User: What surface does this minibinder cover on its target, a bacterial HTH hxlR-type domain-containing protein?

Target: MTKKLDYEYCKAAPMLEWMGNKWALVVLLKVSENEPVRFNELYRTIPAISEKVLSQVLRQLYTDGILDRQLYPDVPPRVEYSVSDFGKTLLPHVKALINWGRENFDQIMSNRQKNQN

Starting binder: MEGLREDMKRLLEEGPTRETARRLFTKYFKKFVEEFGEDVDVESFLAYLSPEEERLLEELGIEIFGSPDEGPDLVAEAAEEARRRLEAERAR

Advisor: It covers helical faces around target F39, N40 and K52, nearby R38, and two strands joined by a loop carrying V75, P76 and P77. All structures and binding effects here are model predictions, so experiments might show something different. Each trial is compared with the template, the best design so far.

User: What do A47I and Y48I do in the binder's helix 3?

Advisor: They are predicted to impair binding. Both original residues rest against target P77, and the variant has no reliable placement. Branched side chains may fit poorly here. The starting design remains the template.

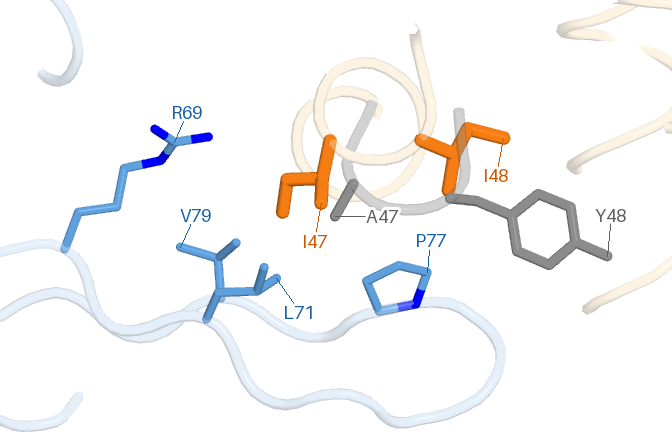
A47I and Y48I near target P77 and V79, with old side chains gray, new ones orange and target residues blue. In every panel, a dashed line is a polar contact in that particular model; the discussion ignores those that don't recur across predictions.

User: And F36Y in helix 2, with E77D in helix 5?

Advisor: This pair is predicted to improve binding greatly and becomes the template. Tyrosine keeps phenylalanine's contacts with target V75 and P76, while the shorter acid just reaches target K52. Binder D41 gains a hydrogen bond to target F39's backbone, Y48 reaches target P76 and D69 bonds to target R59, though F65 loses its contacts. Neither substitution can be credited alone.

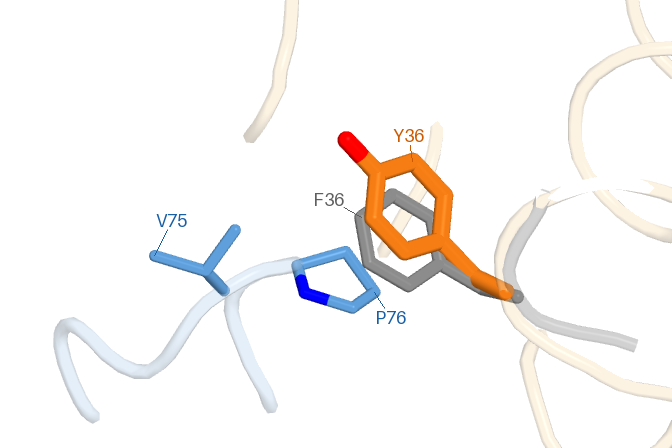
F36Y beside target V75 and P76.

User: What about E38A in the loop before helix 3, plus D73P?

Advisor: The variant is predicted to bind far worse. Position 38 only grazes target N40 either way, but proline gives up D73's hydrogen bond to target Q56 and salt bridge to R59. It may also distort helix 5.

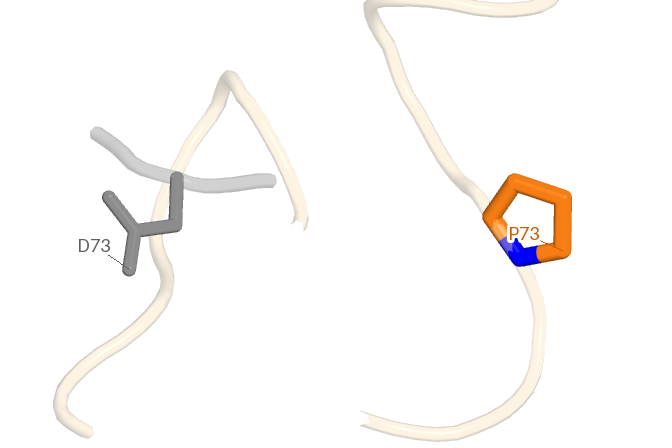
D73P, with the old binder laid onto the new pose.

User: How do D39Y and Y48F fare?

Advisor: They are expected to reduce affinity sharply. Binder D39 makes a salt bridge and a backbone hydrogen bond with target R38, which tyrosine hardly reaches. Binder F48 keeps target P77 but loses P76. The missing charge pair is a plausible cause.

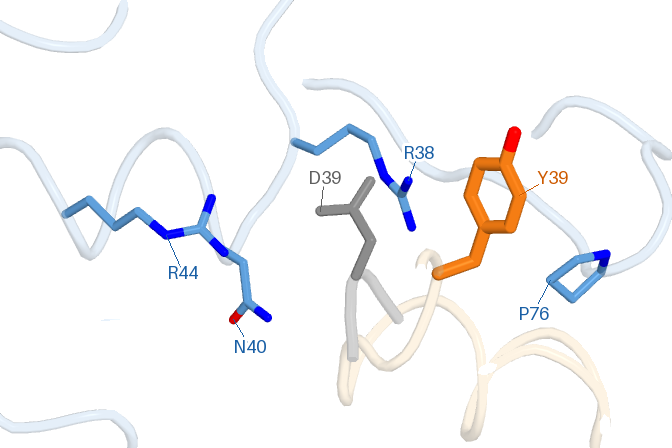
D39Y near target R38, N40 and R44.

User: What happens with S44T and R83K?

Advisor: They underperform in silico. Lysine preserves arginine's bonds to target N40 and E51. Threonine trades serine's hydrogen bond to target P77's backbone for one to R38, so its extra methyl may shift the fit.

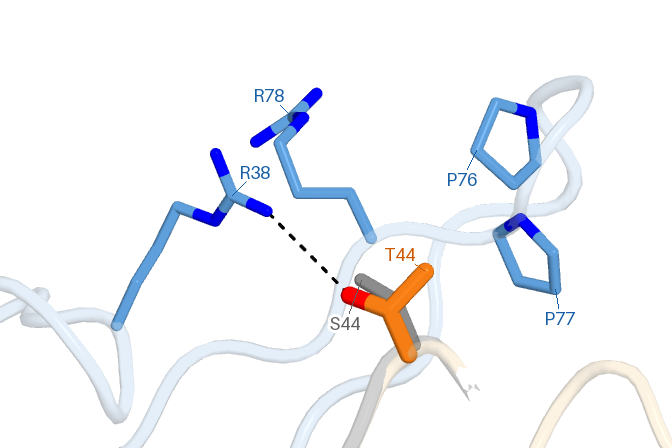
S44T among target R38, P76 and P77.

User: And V40L with A47D?

Advisor: These are predicted to be very harmful, leaving the complex uncertain. In the template, binder V40 bonds to target N40 through its backbone and A47 touches target P77. A charge against that nonpolar ring could be costly.

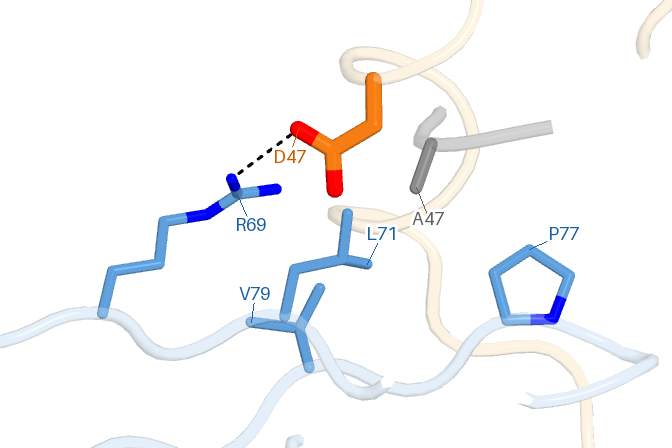
A47D near target L71, P77 and V79.

User: What of D73E, A76Q, E80Q and R83N, all in helix 5?

Advisor: Binding is predicted to be much worse, and no dependable pose emerges. The original residues cover target S50, E51, K52, Q56 and R59. Asparagine cannot keep R83's salt bridge to target E51, but any of the substitutions could contribute.

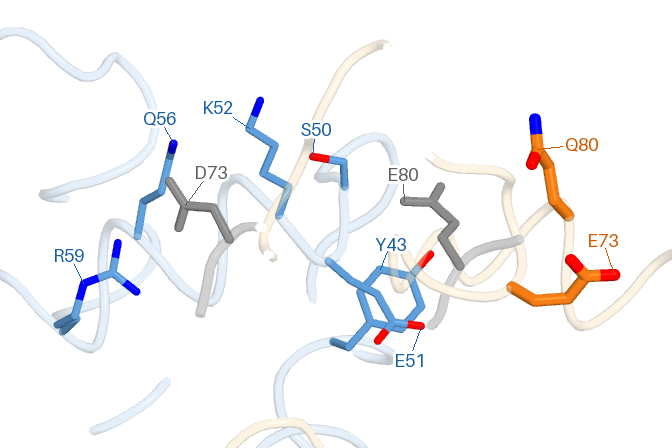
D73E and E80Q near target E51, K52 and R59, with the variant laid onto the earlier pose.

User: How about E43V and Y48L?

Advisor: They are predicted to impair binding. Binder E43 lies against target F39, V79 and Y81, forming a salt bridge with R69 and a hydrogen bond with Y81. Valine keeps only the nonpolar contacts with F39 and V79, and leucine loses target P76.

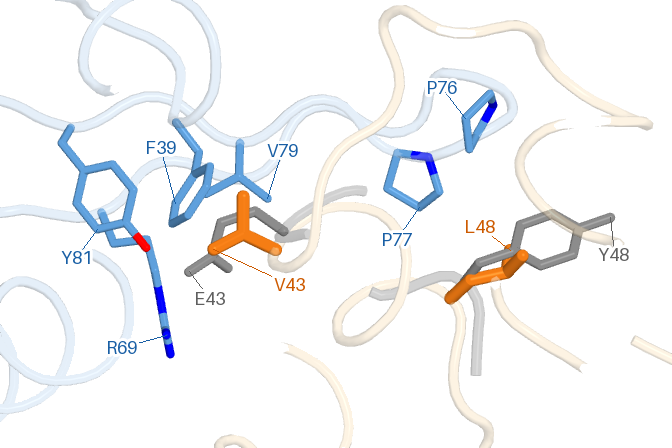
E43V and Y48L near target F39, R69, P77 and Y81.

User: What follows from Y36F, S44T, Y48F and P72Y?

Advisor: Affinity is expected to fall steeply. Binder Y72 settles against target R59, but F36 loses target V75, F48 loses target P76, and T44 lacks serine's backbone bond to target P77. Together these probably loosen the hold on the loop.

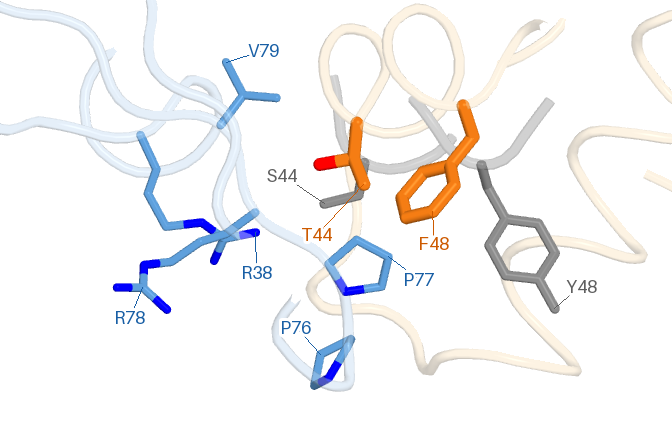
S44T and Y48F beside target P76 and P77.

User: And E43I with D73N?

Advisor: This variant is predicted to bind far worse. Isoleucine touches target F39 and V79 but loses R69 and Y81. Asparagine still bonds to target Q56 but has no charge for R59. Lost salt bridges may explain the decline.

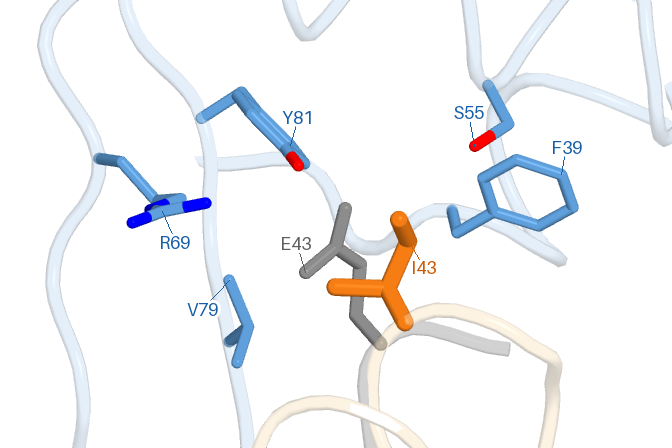
E43I among target F39, R69, V79 and Y81.

User: What about D41L, E43I, A47Y and R83N?

Advisor: They underperform severely in silico, with no trustworthy placement. Leucine's side chain cannot make D41's hydrogen bonds to the backbone of target F39 and N40. The acid facing target R69 and the base facing E51 also go, and tyrosine may crowd target P77.

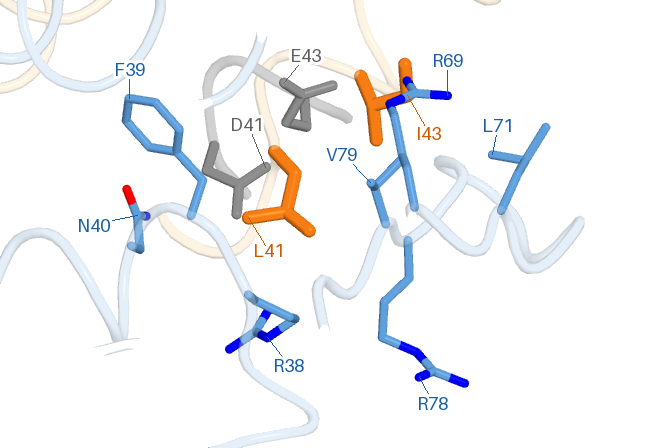
E43I and D41L near target F39, N40 and R69, with the variant laid onto the earlier pose.

User: How do V40N and D77N compare with the template?

Advisor: They are predicted to be very harmful, and the pose becomes uncertain. Binder V40 uses its backbone to bind target N40, and D77 only brushes target K52, so those contacts explain little. Valine may help shape the binder's loop.

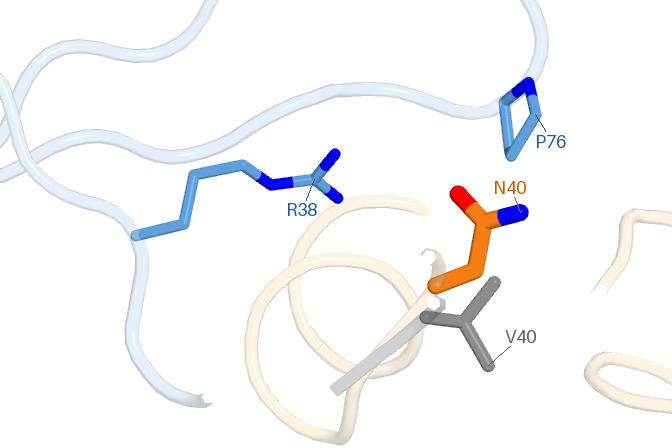
V40N near target R38 and P76.

User: And Y48D with G61A in helix 4?

Advisor: These are predicted to improve binding and are carried into the template. Aspartate keeps target P77 but loses P76, so a ring is apparently dispensable here. Binder S44 gains a bond to target R38, while D69 loses its bond to target R59. Alanine makes no lasting target contact but might stabilize its helix.

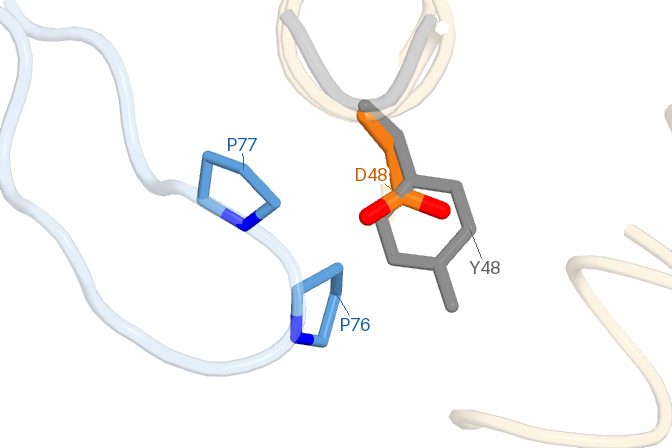
Y48D beside target P76 and P77.

User: What do M8I, E38D, D73F and R85E do?

Advisor: They are expected to enhance affinity, and all enter the template. Phenylalanine gives up aspartate's polar bonds and spreads across target K52, S55, Q56 and R59, whose longer side chains offer carbon surface for a ring. Binder positions 8 and 85 make no steady contact, and 38 still grazes target N40. F73 is the likeliest contributor, though it is not isolated.

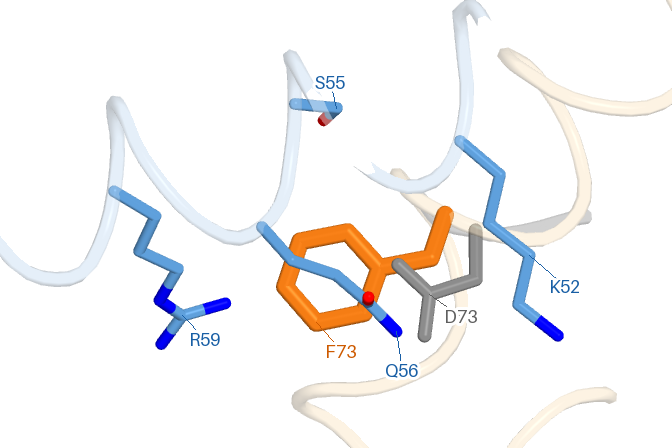
D73F against target K52, S55, Q56 and R59.

User: What about A76L and D77E?

Advisor: They are predicted to impair binding heavily. Leucine adds target F39 to alanine's contact with E51, but glutamate loses target K52, and binder F73 leaves target S55 and R59. The larger residues may displace helix 5.

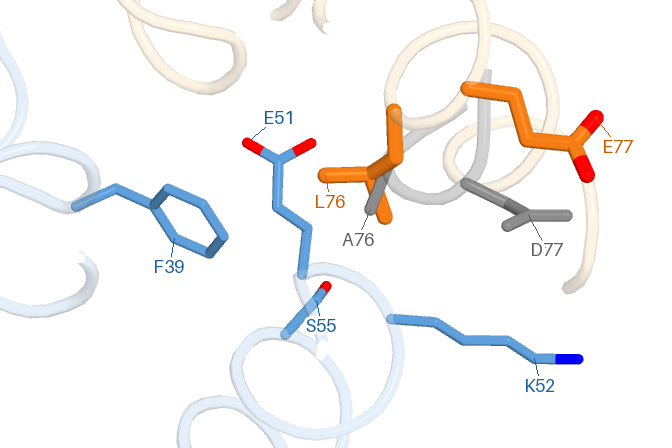
A76L and D77E near target F39, E51 and K52.

User: And D41Y, E43M, D48F and E80Y?

Advisor: The variant is predicted to bind much worse and has no reliable pose. Every substitution removes an acid, including binder D41, now paired with target R38, E43, paired with R69, and E80, which bonds to target E51's backbone. Their separate costs are unresolved.

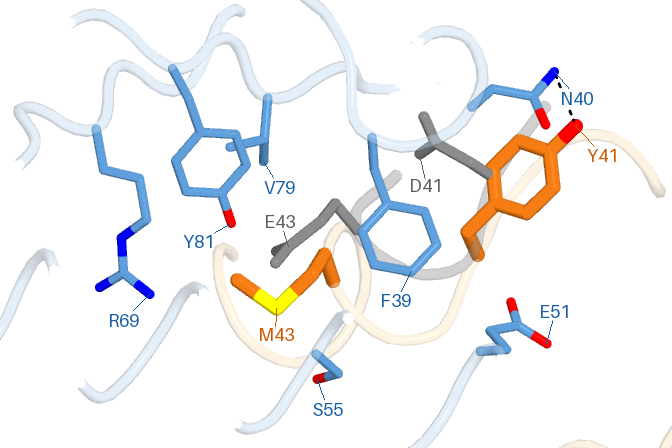
E43M and D41Y near target F39, N40, R69 and Y81.

User: How do Y36W and D41N fare?

Advisor: Affinity is expected to drop greatly, with the placement left uncertain. Asparagine resembles aspartate but cannot form its salt bridge with target R38. Tryptophan may also be too large for tyrosine's place against target V75 and P76.

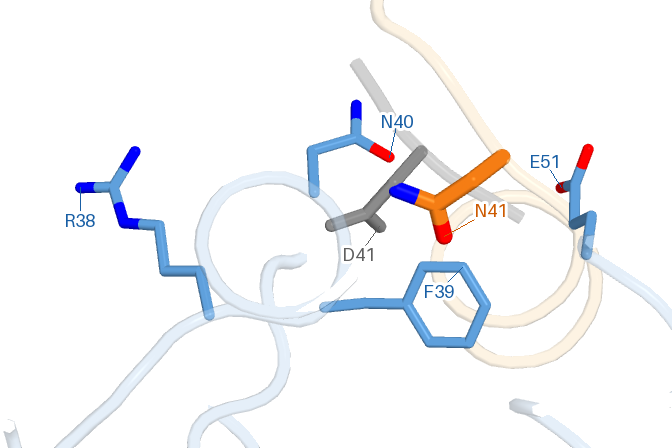
D41N near target R38, F39 and N40.

User: What happens with V40W and E80M?

Advisor: They underperform badly in silico. Tryptophan keeps the backbone bond to target N40 and adds contacts with P76 and R78. Methionine retains a bond to target E51's backbone but loses glutamate's close fit against S50 and E51. The added contacts evidently fail to compensate.

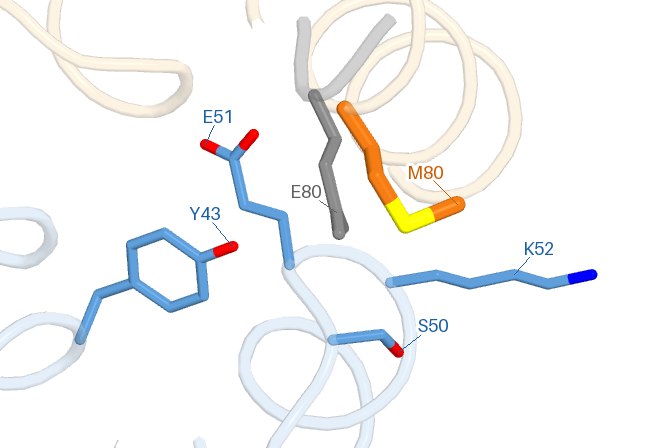
E80M near target S50, E51 and K52.

User: And P72Y with F73E?

Advisor: This pair is predicted to bind worse. Tyrosine covers target S55, Q56 and R59, where proline makes little contact, but glutamate reaches only K52 and Q56. A ring seems more useful at binder position 73 than at 72.

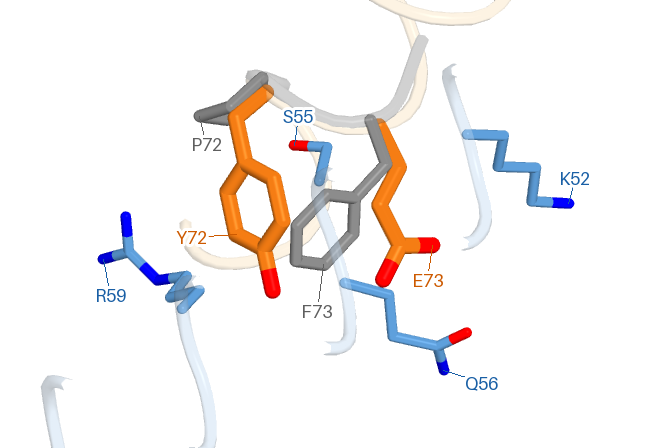
F73E and P72Y beside target K52, S55, Q56 and R59.

User: Which design comes out best overall?

Advisor: The template carrying M8I, F36Y, E38D, Y48D, G61A, D73F, E77D and R85E. It is predicted to bind far better than the start, with a confidently modelled interface.

Final binder: MEGLREDIKRLLEEGPTRETARRLFTKYFKKFVEEYGDDVDVESFLADLSPEEERLLEELAIEIFGSPDEGPFLVADAAEEARRELEAERAR

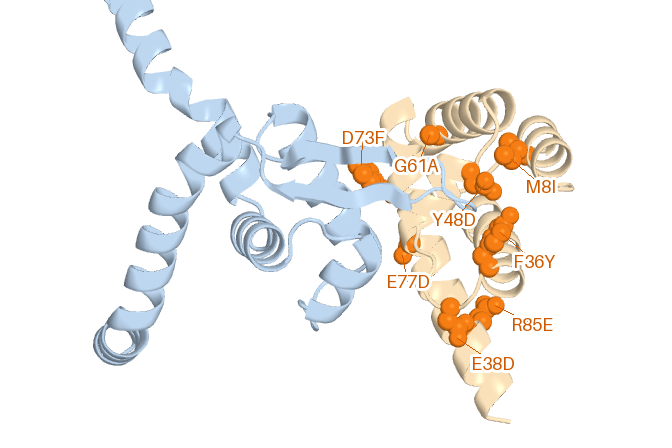
The final complex, with the target pale blue, the binder pale orange and side chains that differ from the start as orange spheres.

User: What does this target want from a binder?

Advisor: The predictions favor acids at binder 39, 41 and 43: D39 pairs with target R38 and R44, D41 with R38 and the backbone of F39 and N40, and E43 with R69 and Y81. Against the target's proline loop, they favor the rings of binder F32 and Y36, small S44 and A47, and a tolerated aspartate at 48. In helix 5, they favor F73 across target K52 to R59, compact A76 and D77, E80 against target S50 and E51, and R83 as a positive partner for E51.

They disfavor removing the acids at 39, 41 or 43, replacing V40, enlarging 44, 47 or 76, and putting proline at 73. Since substitutions always come in groups here, each preference for a single position is an inference.